The starting design is a 69-residue, three-helix minibinder against Protein YoqH from Bacillales.

Target: MKQLVLSLLLFGSVIFSPMQTKAASSVTVPCSLILKPVDSGYPNAMGAALVYKVKLTPSFPRTSISIHALHLPKPSSFGDYDRFEGFAFIPNVISWRFPLYPTPETDGPTWAGRLDSITAELENVQIQVRLSNVKTGKLGPVILANSINYCK

Starting binder: QNFSEKELDQIFEQLYNSIEDFEPDLDDDERVEKFVELFKFATGVKPSKDEERQLKEDFRQLLKWKREQ

Modelled complex:
């Protein structure tokens, strides 16, 4: 992947003209929203997502989504899974996935992670915590979910 | 709008995954065209004709690399 970005940089100013379309939705950030269990079989599972703008580079601001999730079931209970991932998406259009990492507790860690580089407007985005496998990258069942539209 | 090398790598990887998530049956030519559509949507920018050609070529190289894994 290293050579891909170098080609674009060698053309000098990558000043893309804005493509304008519609007014963005009225999703209001900063926002926090509860990620709720999708099944009654996870009675203690719960999470939160924080959505806000960041400027961690000299470029224009990006949207950050971060998640923390509590009392998730063990990944191995669902088959060949060993971790959780955040999965944000607009159905049938685009998705963003990012790993969650366990805190150091030996029994029942909190899982947390973030993605700081979203450049799209987040109208109609669903946010999920899903099972995953580090080696295969396969996404598994959804445990927690909510809609960004709660931030309207 | 300027993108760092790291940001572009992340965008390319995320859009590859998005196509896998929603349209896994597209062939390489269709994926390259879909990638450009999603790149414009995700970034809100309008590449020049030369920049669009370079984006397509770079994404085609990513597809080749993914097959070789």
């Amino acid at each position: 992947m290293k050579q891909l970005v170098l080609s674009l940089l060698l053309f000098g100013s990558v000043i893309f003209s804005p493509m304008q379309t519609k007014a963005a939705s009225s999703v209001t950030v900063p926002c926090s929203l509860i990620l709720k269990p999708v099944d009654s079989g996870y009675p203690n599972a719960m999470g939160a997502a924080l959505v806000y703008k960041v400027k961690l580079t000299p470029s224009f601001p990006r949207t950050s989504i971060s998640i923390h999730a509590l009392h998730l079931p063990k990944p191995s209970s669902f088959g060949d899974y060993d971790r959780f991932e955040g999965f944000a998406f607009i159905p049938n259009v685009i998705s963003w996935r990012f790993p969650l990492y366990p805190t150091p507790e030996t029994d029942g860690p909190t899982w947390a992670g973030r993605l700081d580089s979203i450049t799209a407007e987040l109208e109609n985005v669903q946010i999920q915590v899903r099972l995953s496998n580090v080696k295969t990258g396969k996404l598994g069942p959804v445990i927690l979910a909510n809609s960004i539209n709660y931030c309207k | 709008q300027n993108f760092s090398e790291k940001e572009l790598d992340q965008i390319f990887e995320q859009l590859y995954n998005s196509i896998e998530d929603f349209e896994p049956d597209l062939d390489d030519d269709e994926r390259v065209e879909k990638f450009v559509e999603l790149f414009k949507f995700a970034t809100g920018v309008k590449p020049s004709k030369d920049e669009e050609r370079q984006l397509k070529e770079d994404f085609r190289q990513l597809l080749k690399w993914k097959r070789e894994q």

The binder's first helix lies along the target strand containing Ile94, Ser95 and Trp96. Its second helix and the following loop make backbone hydrogen bonds, while its third helix meets the target's hydrophobic N-terminal region. All structures and binding outcomes here are computed, not measured.

Q: Round 1 makes p.Val45Thr, where the binder's loop valine rests on target Phe16. Is the variant predicted to bind worse?

A: No, about equally. Threonine, similar in shape, keeps that contact. The starting sequence remains the working design.

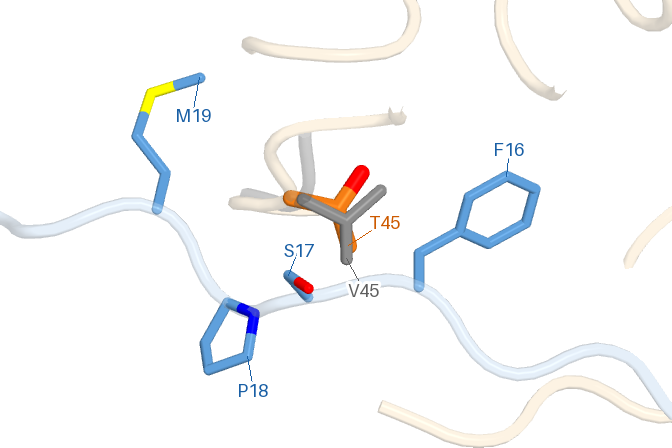
p.Val45Thr near target Phe16, with the old side chain gray, the new one orange and target residues blue. Each close-up shows one of several predicted models, with close polar atoms joined by dashes; the text counts only contacts that most of the models share.

Q: Round 2 pairs p.Ser18Thr and p.Phe22Tyr in helix 1. Ser18 touches target Ile94 and hydrogen-bonds to Ser95; Phe22 contacts target Phe89 and Asn92 through Ser95. Would you expect a gain or a loss?

A: Seemingly a loss, as modelled, so both are dropped. Thr18 preserves serine's contacts. Tyr22 hydrogen-bonds to the target's Ile90 backbone but leaves Phe89 and Ser95, possibly a poor trade.

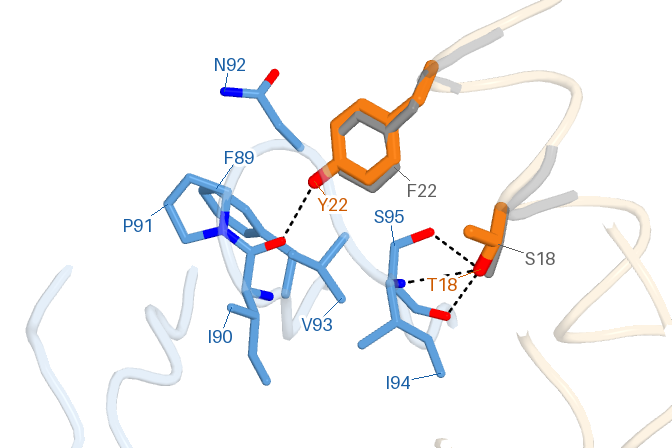
p.Phe22Tyr and p.Ser18Thr beside target Phe89 through Ser95.

Q: Round 3 combines p.Leu15Tyr and p.Gln61Met. Leu15 in helix 1 touches target Ile94; Gln61 in helix 3 has no lasting partner. Quick check: gain, loss, or wash?

A: A predicted loss, and neither is kept. Tyr15 still meets Ile94, but binder Ser18 loses its packing there and a hydrogen bond to target Ser95. The larger ring may disturb its neighbor in this setting.

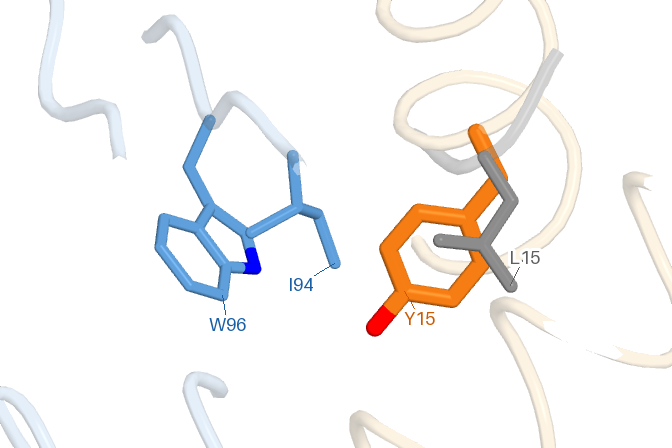
p.Leu15Tyr beside target Ile94 and Trp96.

Q: Round 4 tries p.Lys46Ile and p.Gln54Trp. Loop residue Lys46 bonds backbone to backbone with target Ser17; Gln54 in helix 3 touches target Leu8 and Phe11. Is binding expected to weaken?

A: No, it is about equal, and neither is adopted. Ile46 only grazes Ser17, and the binder loses contacts with target Met19. Trp54 meets target Leu9, perhaps compensating.

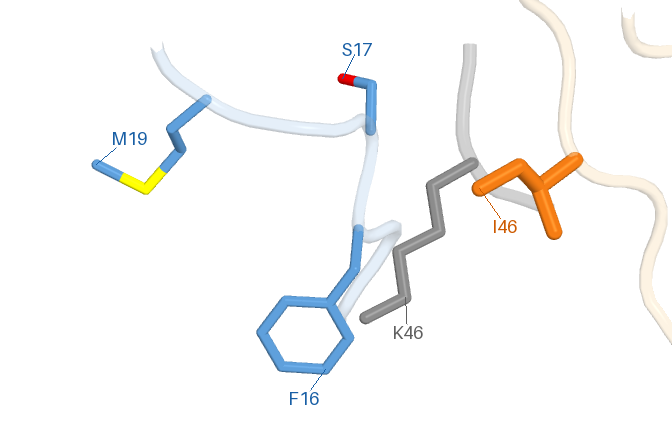
p.Lys46Ile near target Phe16, Ser17 and Met19.

Q: Round 5 joins p.Ser18Thr, p.Asp21Glu and p.Phe22Tyr. All three original residues contact target Ser95, and Asp21 also touches target Phe87. Is this a gain or a loss, in your view?

A: Apparently a loss in predicted binding, so the working design stands. Thr18 holds its contacts, but Tyr22 again leaves target Phe89 and the longer Glu21 nearly disengages, suggesting a poorer fit.

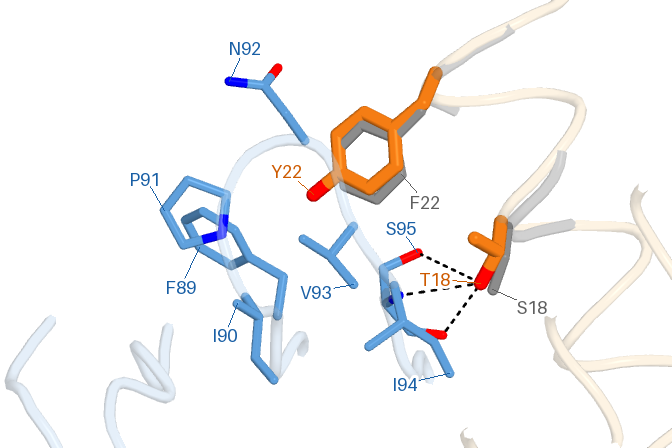
p.Phe22Tyr and p.Ser18Thr with target Phe89 through Ser95.

Q: Round 6 makes p.Gly44Leu, at a loop glycine hydrogen-bonded to target Met19. Gain, loss, or wash?

A: A computed wash, not carried forward. The bond survives, presumably because it needs only backbone atoms.

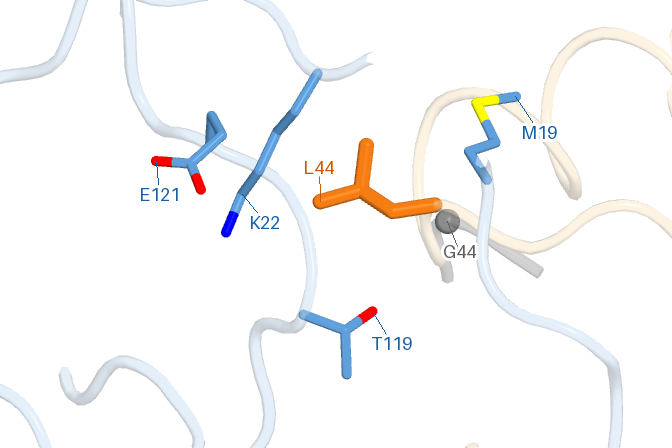
p.Gly44Leu near target Met19 and Thr119.

Q: Round 7 pairs p.Phe12Leu and p.Phe22Tyr in helix 1. Phe12 brushes target Met1 and Leu4; Phe22 lies against target Phe89 and its neighbors. Is the variant predicted to bind worse?

A: Yes, worse, and it is discarded. Leu12 grazes target Leu9, while Tyr22 once more loses Phe89. That recurring loss suggests the added hydroxyl fits poorly.

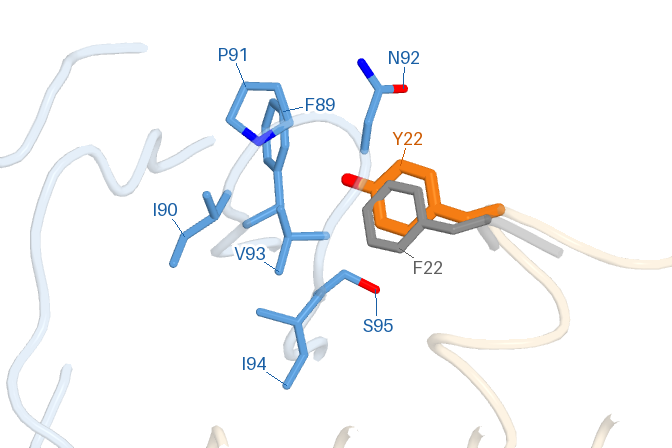
p.Phe22Tyr beside target Phe89, Asn92 and Val93.

Q: Round 8 tests p.Ser18Thr alone, where serine contacts target Ile94 and Ser95. Would you call it a gain or a loss?

A: Seemingly a gain, by prediction, and it enters the working design. Thr18 keeps the same contacts; its extra methyl may make the fit snugger. This points to Tyr22 as the liability in round 2.

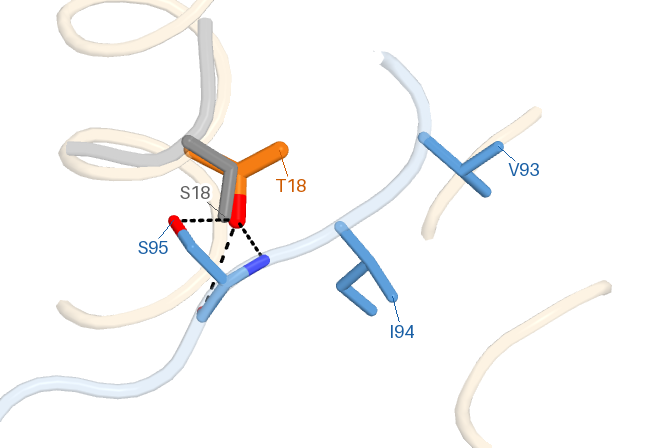
p.Ser18Thr against target Val93, Ile94 and Ser95.

Q: Round 9 brings p.Asn17Phe and p.Asp21Tyr to helix 1. Asn17 scarcely reaches target Ser95; Asp21 hydrogen-bonds to it and touches target Phe87. Quick check: gain, loss, or wash?

A: A predicted gain, and both stay. Phe17 settles against target Phe87, Arg97 and Leu139, while Tyr21 touches Phe87 and hydrogen-bonds to target Arg130. The rings probably bury this patch better than small polar groups, though their individual contributions are unknown.

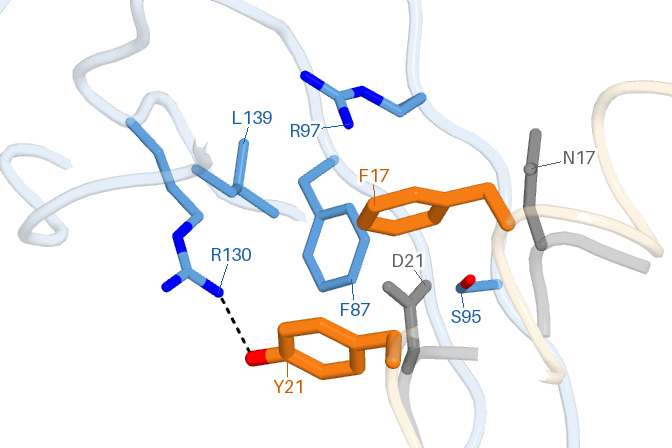
p.Asp21Tyr and p.Asn17Phe with target Phe87, Arg97, Arg130 and Leu139.

Q: Round 10 combines p.Glu7Trp, p.Val45Tyr and p.Lys46Val. Glu7 in helix 1 forms a salt bridge with target Arg62, Val45 touches target Phe16, and Lys46 now lacks a stable partner. Is binding expected to suffer?

A: Yes, and all three are dropped. The binder shifts, with Trp7 lying against target Arg62, Ser117 and Thr119 and neither loop residue engaged. Losing the charge pair or the Phe16 contact could be responsible.

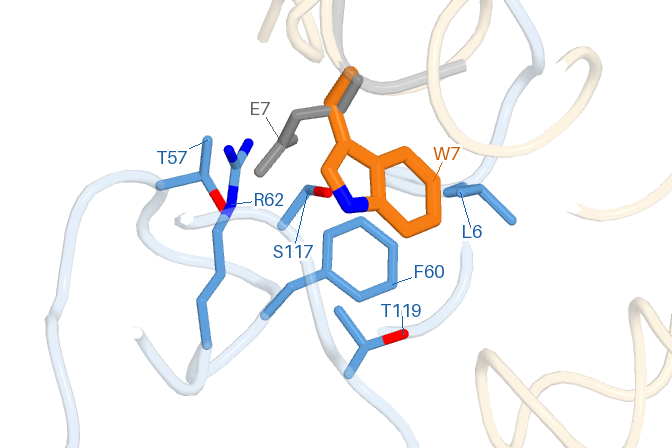
p.Glu7Trp near target Arg62, Ser117 and Thr119.

Q: Round 11 tries p.Glu23Phe and p.Phe41Tyr. Loop residue Glu23 makes no lasting contact; Phe41 in helix 2 touches target Ile90, Val93 and Ile94. A gain or a loss, would you say?

A: Seemingly a gain, as computed, and both are retained. Phe23 skims target Asn92 and Val93, and Tyr41 keeps Val93 and Ile94. The contacts do not explain the improvement.

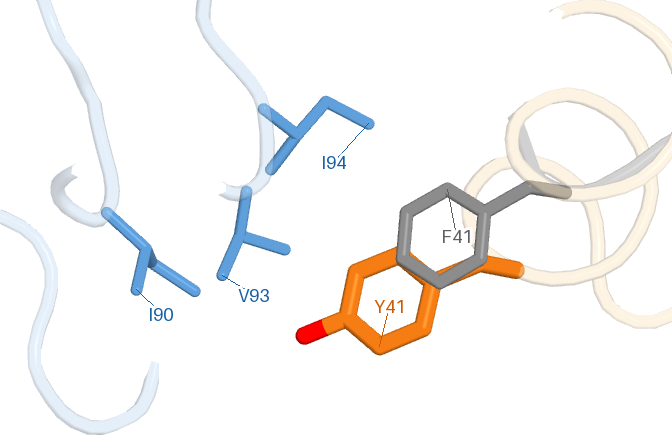
p.Phe41Tyr beside target Ile90, Val93 and Ile94.

Q: Round 12 pairs p.Leu8Trp and p.Trp65Ile. Leu8 in helix 1 touches target Val14; Trp65 in helix 3 touches target Lys2. Gain, loss, or wash?

A: A modelled loss, so neither stays. Both positions disengage, and backbone bonds to target Phe16, Ser17 and Met19 disappear. Bulky Trp8 may displace that segment.

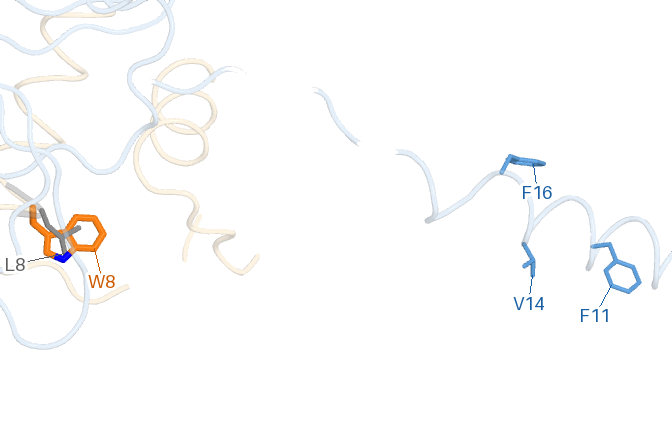
p.Leu8Trp near target Phe11, Val14 and Phe16.

Q: Round 13 makes p.Gln10Lys, p.Tyr21Trp and p.Tyr41Met. Gln10 in helix 1 hydrogen-bonds to target Ser117, Tyr21 bonds to target Arg130, and Tyr41 covers target Val93 and Ile94. Is predicted binding worse?

A: Yes, far worse, and the set is discarded. Lys10 loses its partner, Trp21 touches target Phe87, Arg130 and Leu139 without the hydrogen bond, and Met41 keeps tyrosine's partners. The lost polar bonds are a plausible cause.

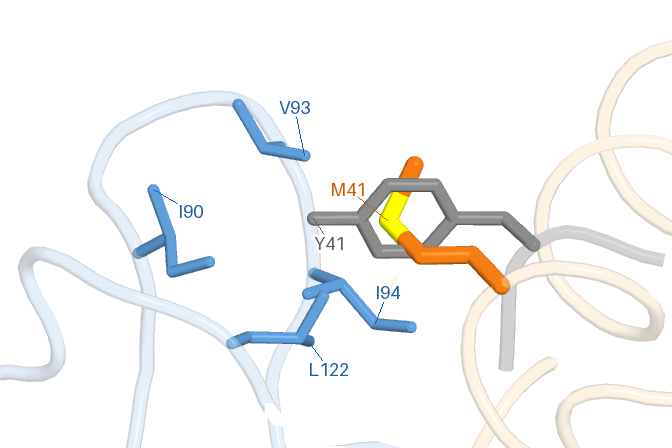
p.Tyr41Met beside target Val93, Ile94 and Leu122.

Q: Round 14 combines p.Gln1Gly, p.Phe17Asn and p.Thr43Ser. Terminal Gln1 contacts target Phe16 and Phe60, Phe17 covers the target's Phe87 patch, and Thr43 in helix 2 brushes target Thr119. Do you expect a gain or a loss?

A: Apparently a large loss in predicted binding, so none is kept. Gly1 disengages, Asn17 only grazes target Arg97, and Ser43 changes little. Binder Gln10 also loses its hydrogen bond. Uncovering the patch probably contributes.

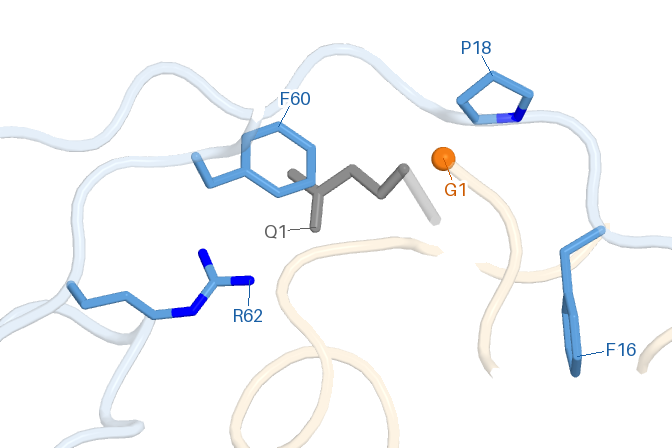
p.Gln1Gly near target Phe16 and Phe60.

Q: Round 15 tries p.Gln1Ser, p.Ile11Met and p.Leu15Tyr. Gln1 contacts target Phe16 and Phe60, Ile11 in helix 1 has no regular partner, and Leu15 touches target Ile94. Quick check: gain, loss, or wash?

A: A predicted gain, and all three join the working design. Ser1 and Met11 merely brush target Ser59 and Thr119, respectively. Tyr15 keeps Ile94 and adds packing and a hydrogen bond with target Trp96. Those additions, absent in round 3, may explain the different result, though the accompanying residues differ too.

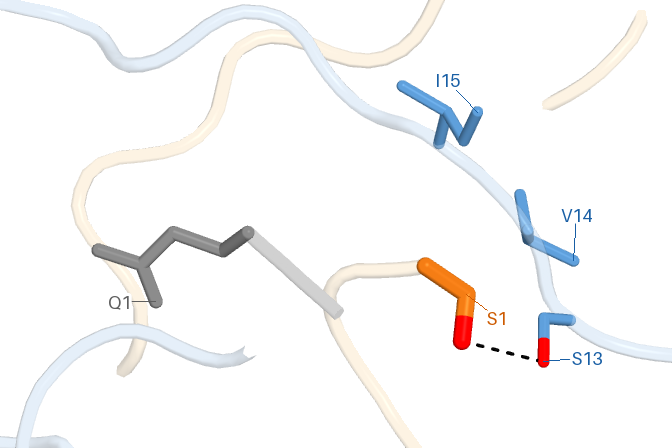
p.Gln1Ser near target Ser13, Val14 and Ile15, with the old binder overlaid on the new pose.

Q: Round 16 makes p.Trp65Glu, where tryptophan rests on target Lys2. Is the variant predicted to bind worse?

A: No, about equally, and Trp65 remains. Glu65 only skims target Met1, so the Lys2 contact seems dispensable. That casts suspicion on Trp8 in round 12.

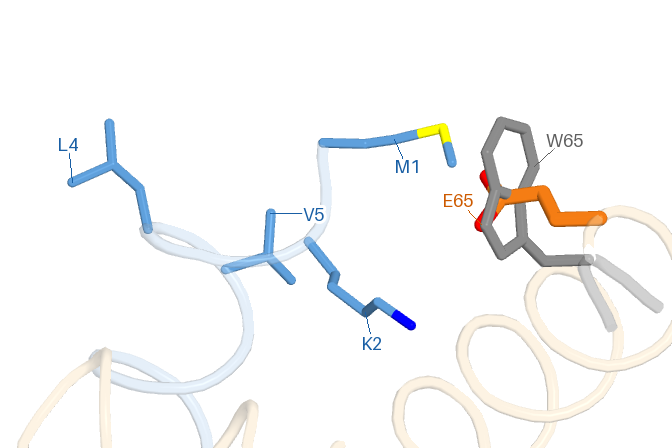
p.Trp65Glu near target Met1 and Lys2.

The best design overall comes from round 15 and is predicted to bind far better than the start, with a confidently modelled interface. It carries p.Gln1Ser, p.Ile11Met, p.Leu15Tyr, p.Asn17Phe, p.Ser18Thr, p.Asp21Tyr, p.Glu23Phe and p.Phe41Tyr.

Final binder: SNFSEKELDQMFEQYYFTIEYFFPDLDDDERVEKFVELFKYATGVKPSKDEERQLKEDFRQLLKWKREQ

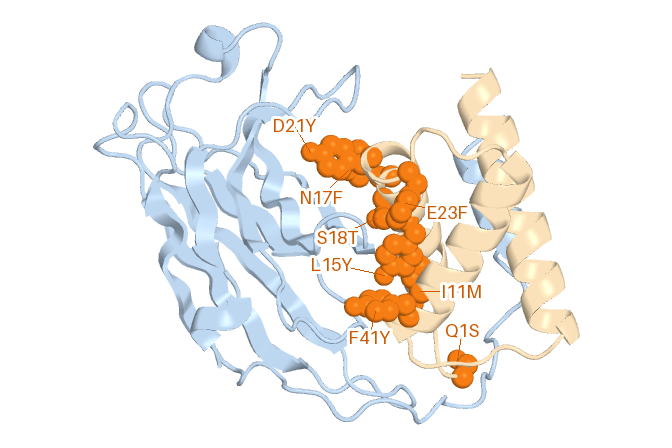
The final complex, with the target pale blue, the binder pale orange and side chains changed from the start as orange spheres.

The predictions favor a first helix that combines aromatic packing with hydrogen bonds across the target's strands. Binder Thr18, against target Ile94 and Ser95, is the only gain isolated by a single mutation. Grouped mutations support Phe17 and Tyr21 over target Phe87, Tyr15 when it reaches target Trp96, and, from helix 2, Tyr41 against target Val93 and Ile94.

They also favor keeping binder Phe22 against target Phe89, acidic Glu7 opposite target Arg62, and glutamine at binder position 10. Changes to avoid in the binder, each seen only alongside other mutations, include tyrosine at 22, tryptophan at 7, 8 or 21, and a return to asparagine at 17. The single substitutions tried at binder positions 44, 45 and 65 make little predicted difference.